# Reading an Antibody Interface on a Sphingomonas DUF2384 Domain

The target is a DUF2384 domain-containing protein from Sphingomonas, and the binder is an antibody Fv with a heavy chain (HC) and a light chain (LC), each numbered sequentially along the chain.

Target sequence: MTAEQLDELISEMTRRHRTSVEQLTRMLATDEGSNVYELAAKVAGPGVRAADWLTTAQIGLGGAVPAVLALEADGRERVMTFLMQIDQGVFV

Starting design: VH: QVQLVQSGAEVKKPGSSVKVSCKASGYTFRLFDMNWVRQAPGQGLEWMGRVLPVIGEADYAEKFKKRVTITADKSTSTAYMELSSLRSEDTAVYYCARGAAEDYSLDYWGQGTLVTVSS VL: EIVLTQSPDFQSVTPKEKVTITCSANSAVKEVYWYQQKPDQSPKLWVHGTSKLESGVPSRFSGSGSGTDFTLTINSLEAEDAATYYCHHFQNGVSTFGGGTKVEIK

Structures and binding outcomes alike are computed: each call rests on how an interface scores in a predicted structure, nothing here has been measured, and whether any of these designs really binds is unknown.

## CDR-H1 and CDR-H2 against the target's R18, E22 and A29

The first candidate carries HC L52R + I55P. Its predicted binding is greatly weakened relative to the running best, which for now is the starting design. In that design, L52 lies in CDR-H2 against the target's R18 and E22, and I55, in the same loop, covers R18. The model does not settle on a reliable pose for the variant, so its new contacts can't be read. One plausible reason is charge: R52 brings a second positive group towards R18. The two mutations came together, so neither can be blamed alone, and the starting design stays.

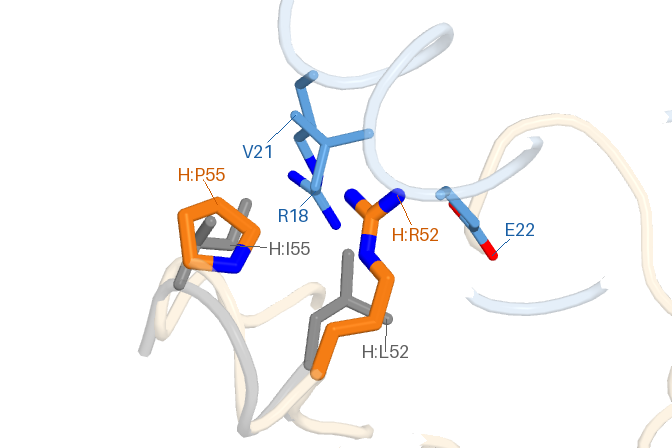
HC L52R + I55P laid onto the earlier pose, with the old side chains in gray, the new ones in orange and the target's R18, V21 and E22 in blue. Here and below, any dashes link polar atoms that lie close in one sampled model; only those that persist from model to model count as bonds in the text.

Next come two changes in CDR-H1, HC R30T + F32Y. Should they be made, recognition of the target is predicted to deteriorate sharply. F32 sits against the target's small A29, while R30 only grazes T25. Tyrosine keeps the aromatic ring and adds a hydroxyl; threonine removes a positive charge. Neither starting contact is extensive enough to explain so large a drop, and the variant's own pose is too uncertain to help. The starting design remains the running best.

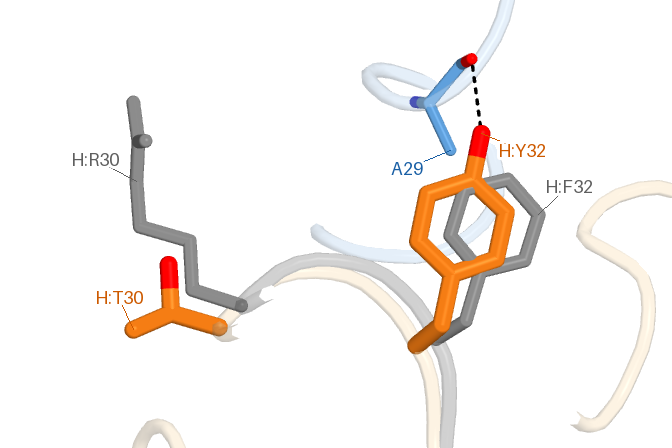
HC R30T + F32Y beside the target's A29.

HC I55Q is tried by itself. The computed interface is likely far worse than that of the running best. I55 is a greasy CDR-H2 side chain resting on the target's R18, presumably along the carbon part of that long residue. Glutamine is similar in length but polar, so a likely reason is the loss of nonpolar cover. The predicted pose is not dependable enough to show what Q55 touches instead. Because this mutation stands alone, the predicted loss belongs to it. The running best is unchanged.

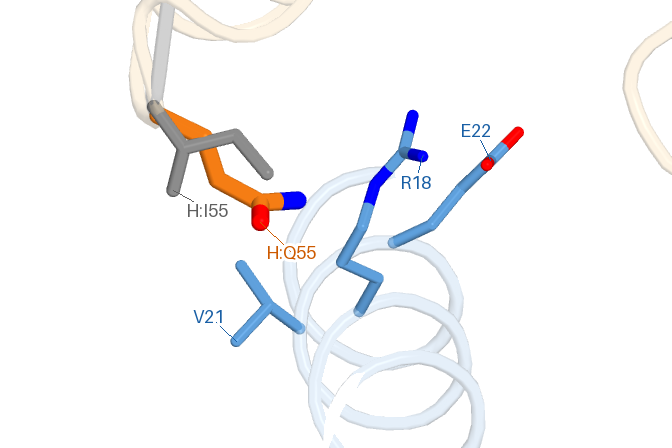
HC I55Q near the target's R18, V21 and E22.

The next candidate joins HC F32N + L52V. In this variant, the predicted bond with the target is far weaker than in the running best. F32 had been covering the target's A29, and L52 had been lying against R18 and E22. Valine stays nonpolar but is shorter than leucine, so it may fill less of the space beside those two residues. Asparagine swaps a ring for a small polar group. The pair can't be separated, and the variant yields no trustworthy contacts. The starting design is kept.

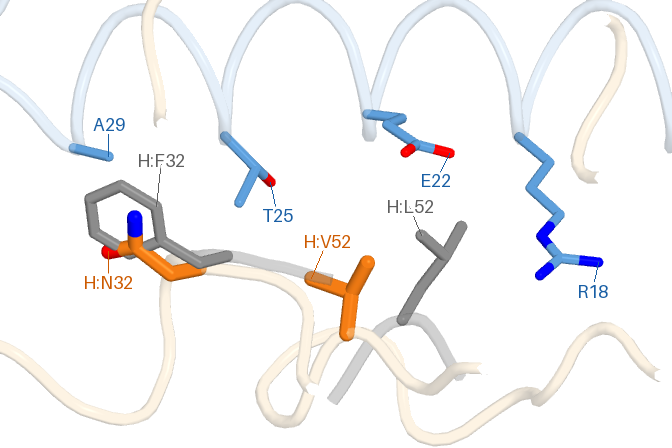
HC F32N + L52V with the target's R18, E22, T25 and A29.

HC L31F + I55S changes both loops again. The variant is thought to leave this binder far less able to bind the target. L31, in CDR-H1, nestles against the target's T25 and A29; I55 covers R18. Serine is small and polar, so it probably gives up most of the nonpolar cover at position 55. Phenylalanine stays nonpolar but is bulkier than leucine, and its share of the result is unknown. The interface is not confidently placed, and the starting design goes forward once more.

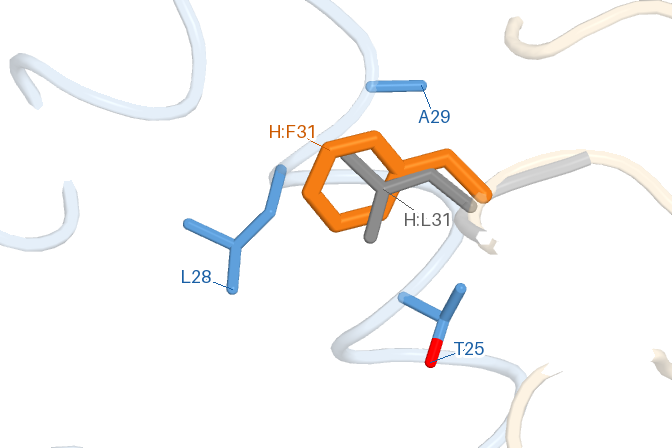
HC L31F beside the target's T25, L28 and A29.

## Charged positions around the target's R18 and R26

HC R30F + D103L replaces two charged residues with nonpolar ones. Predicted binding is greatly weakened relative to the running best. Both original contacts are slight: R30 brushes the target's T25, and D103, in CDR-H3, brushes R26. Losing a negative charge near the positive R26 could cost some attraction, but such light contacts don't account for a drop of this size. The model offers no firm view of the new side chains, and nothing separates the two effects. The starting design stays in place.

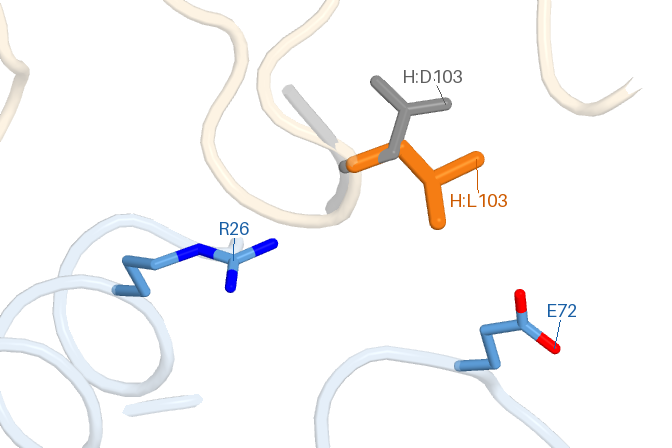
HC D103L laid onto the earlier pose, near the target's R26 and E72.

HC F32D + D59T follows. Should these mutations be made, recognition of the target is expected to deteriorate severely. D59, in CDR-H2, forms a salt bridge with the target's R18. Threonine has no charge and cannot replace that bridge, which is a likely part of the loss. At position 32, aspartate puts a charged group where a ring had rested on A29. The new arrangement is unresolved, and the two contributions remain tangled. The running best is still the starting design.

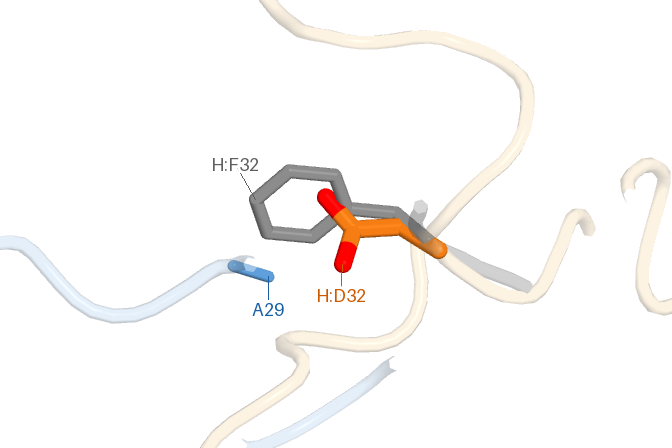
HC F32D laid onto the earlier pose, beside the target's A29.

## CDR-H3 across the target's E22, R26 and E72

This candidate spans both chains: HC Y104R + LC G93D. Its computed interface is likely better than that of the running best. In CDR-H3, Y104 hydrogen-bonded to the target's E22 and R26 and lay against R26. R104 instead forms a salt bridge with E22, still lying against R26 despite the like charge. LC G93 had no steady contact; D93 now sits near E22, an acid facing an acid. The new salt bridge is a reasonable explanation, though the pair was not split. HC A101 also gains packing on R26. Both mutations are carried forward.

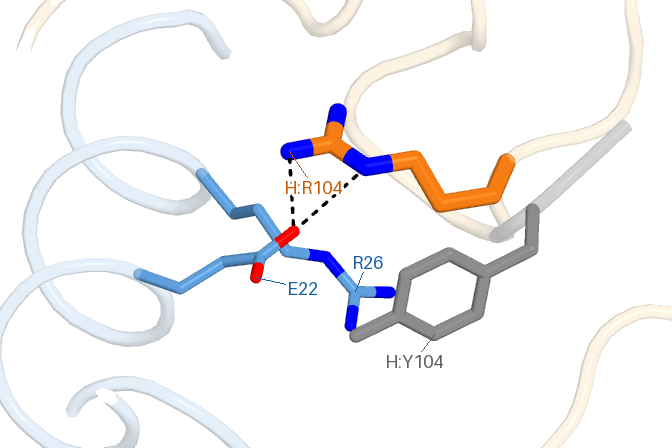
HC Y104R with the target's E22 and R26.

HC E102V is a single change to that new running best. In this variant, the predicted bond with the target is stronger than in the running best. E102 made a backbone hydrogen bond to the target's R26, while its acidic side chain sat near another acid, E72. V102 keeps the backbone bond and packs on L71 and E72. Trading a like-charge contact for a nonpolar one next to a leucine probably helps. HC E57 loses its packing on R18 along the way. V102 joins the running best.

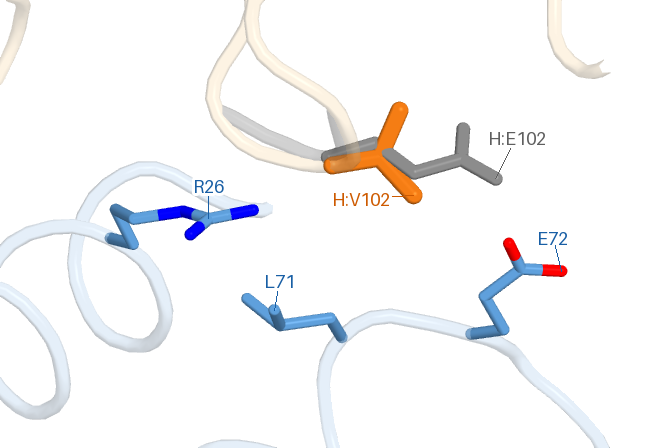
HC E102V with the target's R26, L71 and E72.

HC L31Q + R104V pairs CDR-H1 with CDR-H3. The variant is thought to leave this binder far less able to bind the target. L31 now packs on the target's T25, L28 and A29, and R104 holds its salt bridge with E22. Valine carries no charge, so it can't keep that bridge, and glutamine puts a polar group among mostly nonpolar contacts. Either could matter, and the prediction gives no reliable pose to judge by. The running best keeps L31 and R104.

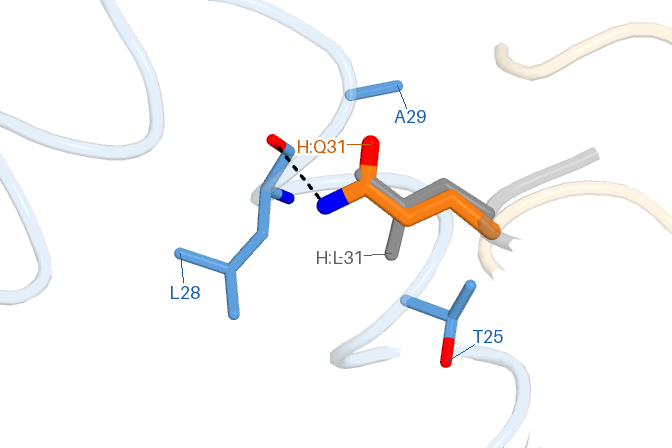
HC L31Q near the target's T25, L28 and A29.

HC V54I + R104Y returns tyrosine to position 104. Predicted binding is weakened relative to the running best, a plain loss. This time the contacts can be read. I54 packs on the target's T25 just as V54 did. Y104 hydrogen-bonds to E22 and still packs on R26, but the salt bridge is gone, which probably accounts for some of the decline. Nearby, V102 loses its backbone hydrogen bond to R26 and its packing on E72, while D103 gains a backbone hydrogen bond to R26. V54 and R104 stay.

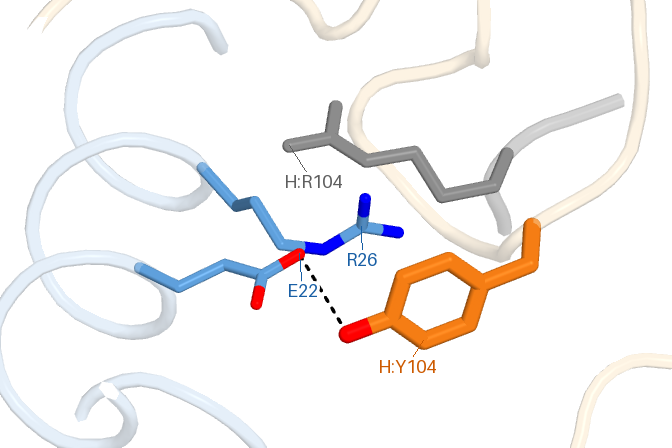
HC R104Y with the target's E22 and R26.

HC F32W + R104D comes next. Should it be made, recognition of the target is predicted to deteriorate sharply. Aspartate reverses the charge at position 104, so the group that had paired with the target's E22 would become an acid facing an acid. That is a likely reason for much of the trouble, although tryptophan, larger than the phenylalanine on A29, arrived at the same time. No confident placement emerges for either new side chain. The running best is untouched.

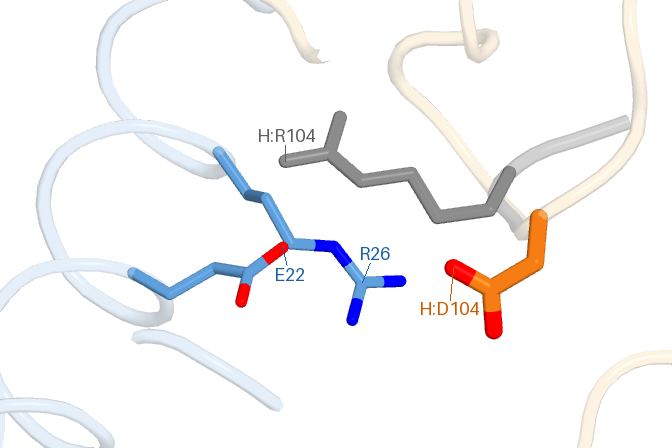
HC R104D laid onto the earlier pose, near the target's E22 and R26.

## CDR-H2 and the light chain's edge

HC P53A + LC E54A alters two CDR-H2 and CDR-L2 positions, one in each chain. The computed interface is likely better than that of the running best. Neither residue has a steady contact with the target, before or after. The visible difference is next door, where HC I55 moves its packing from the target's R18 to V21, a nonpolar partner. That may help, but the contacts don't really explain the gain or say which mutation matters. Both go into the running best.

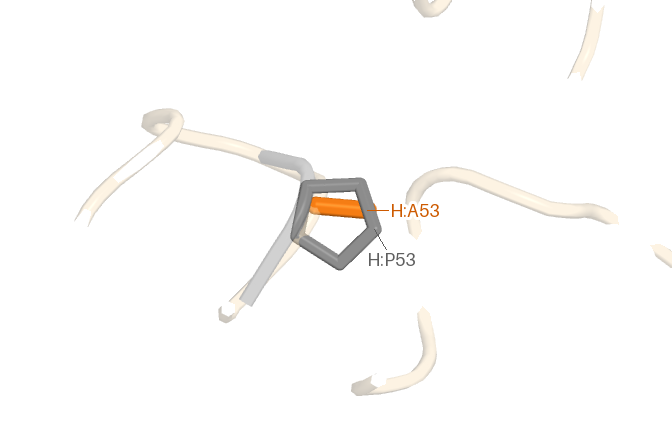
HC P53A, with no target residue close enough to be drawn.

HC F32L + L52R revisits two familiar positions. In this variant, the predicted bond with the target is far weaker than in the running best. L32 packs on the target's R26 as well as A29, and R52 gains a salt bridge with E22. However, R52 also sits close to R18, positive against positive, and HC D59 loses its salt bridge with R18. I55 gives up its contact with V21 too. A crowd of like charges around R18 may outweigh the new bridge. The running best holds.

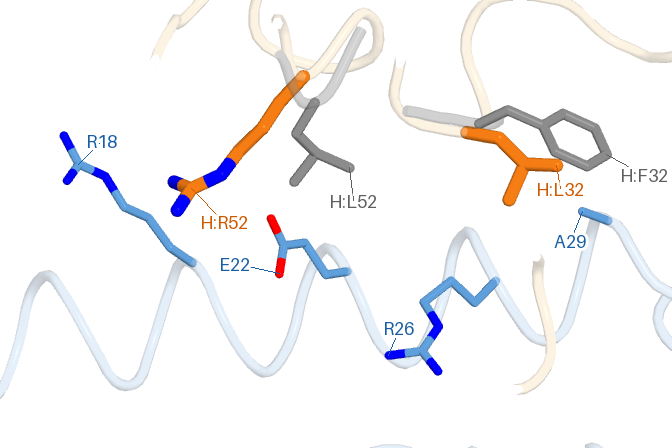
HC F32L + L52R with the target's R18, E22, R26 and A29.

HC L52Q is a lone change. It is thought to leave this binder far less able to bind the target. L52 had been packing on the target's E22. Q52 still does, and adds a hydrogen bond to R18, so a simple tally of contacts would not forecast this result. HC A101 loses its packing on R26. The likeliest reading is that a polar side chain suits this spot less well than a nonpolar one, even with a hydrogen bond in return. L52 is retained.

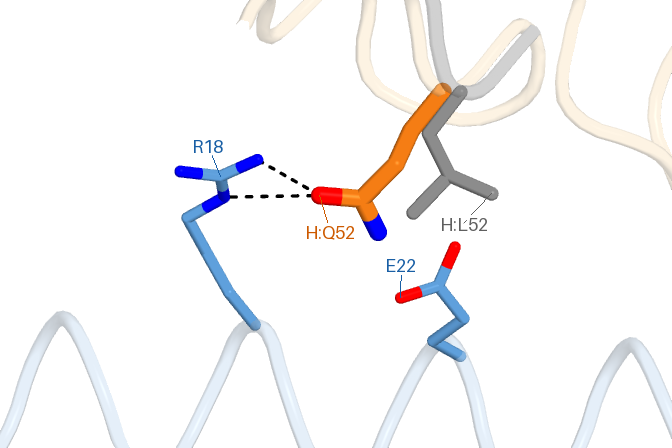
HC L52Q near the target's R18 and E22.

## Position 32 and the inner face of CDR-H3

HC F32Q + V102I makes one marked change and one mild one. Predicted binding is about unchanged relative to the running best. Q32 merely skims the target's A29, where F32 had packed. I102 keeps the backbone hydrogen bond to R26 and the packing on E72, though not the contact with L71. Valine and isoleucine are close in character, which may be why position 102 copes. The ring at position 32 seems less essential than its contact suggests, unless one change offsets the other. With no gain, the running best stays.

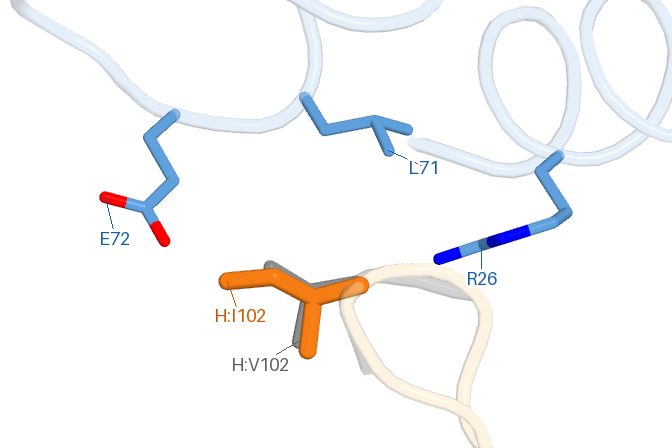
HC V102I with the target's R26, L71 and E72.

HC F32M + A101D follows. Should these mutations be made, recognition of the target is expected to deteriorate severely. A101 is a small CDR-H3 residue that packs on the target's R26 and A29 and makes a backbone hydrogen bond to R26. Aspartate's charge might seem welcome near R26, but it is also larger and polar, and may not fit so close to A29. The model can't place the variant confidently, and methionine's part is unclear. A101 and F32 remain.

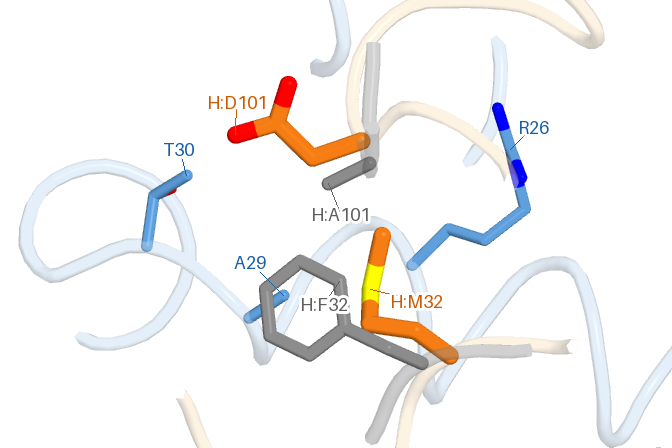
HC F32M + A101D near the target's R26, A29 and T30.

HC L52E + A101D uses the same CDR-H3 change with a different partner. The computed interface is likely far worse than that of the running best. L52 packs on the target's E22, so glutamate there would set acid against acid, a probable source of loss. A101D again puts a bulkier, charged group where alanine had sat against R26 and A29. The two can't be told apart, and the pose is too uncertain to show new contacts. The running best is not replaced.

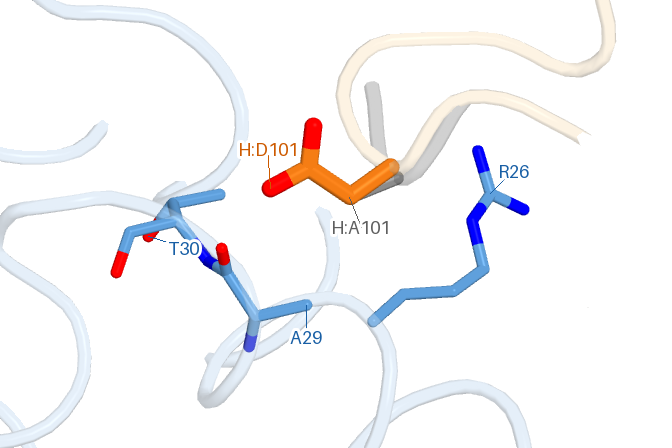
HC A101D laid onto the earlier pose, near the target's R26, A29 and T30.

The overall best is therefore the candidate that added HC P53A + LC E54A, on top of HC Y104R, HC E102V and LC G93D. It is predicted to be far better than the starting design, with moderate confidence in its modelled interface.

Best design: VH: QVQLVQSGAEVKKPGSSVKVSCKASGYTFRLFDMNWVRQAPGQGLEWMGRVLAVIGEADYAEKFKKRVTITADKSTSTAYMELSSLRSEDTAVYYCARGAAVDRSLDYWGQGTLVTVSS VL: EIVLTQSPDFQSVTPKEKVTITCSANSAVKEVYWYQQKPDQSPKLWVHGTSKLASGVPSRFSGSGSGTDFTLTINSLEAEDAATYYCHHFQNDVSTFGGGTKVEIK

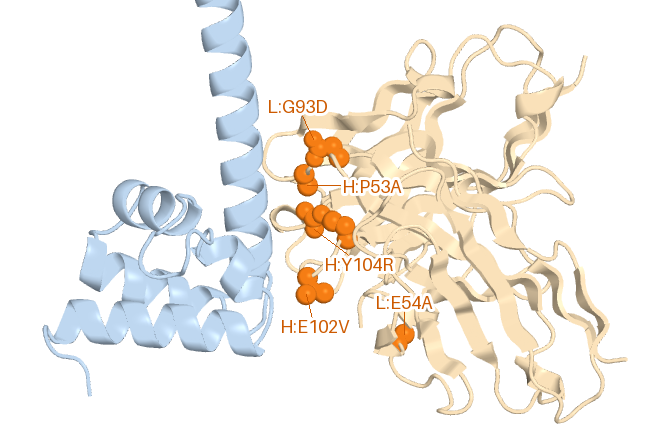
The whole complex, with the target in pale blue, the binder in pale orange and the side chains that differ from the start as orange spheres.

## What this target wants from a binder

The predictions favor a heavy chain that matches nonpolar side chains and charges to a mixed helical surface. The clearest lessons come from mutations made alone. At HC 52, beside the target's E22 and R18, they favor leucine: glutamine alone costs a great deal, and every other replacement, all made in pairs, also fares far worse. At HC 55, near R18 and V21, they favor isoleucine over glutamine, with proline and serine doing no better in pairs. At HC 102, a nonpolar valine beside L71 and E72 is preferred to glutamate, and isoleucine looks tolerable.

Other lessons are less certain. A positive residue at HC 104 appears to suit E22; tyrosine, valine and aspartate all lose ground there, but always with a companion mutation. An acid at HC 59 to pair with R18, leucine at HC 31 against T25, L28 and A29, and a small residue at HC 101 are all worth keeping, on similarly mixed evidence.

HC 32 resists a rule. Most replacements came in candidates that did far worse, yet glutamine came in one that held level, so its packing on A29 shouldn't be treated as indispensable. The predictions also favor avoiding acids near E22 at HC 52 and 104, though LC D93 shows that one nearby acid can be tolerated within a better design. Finally, a new hydrogen bond or salt bridge is no guarantee: HC 52 gained one or the other twice, and both candidates were still predicted to be much worse.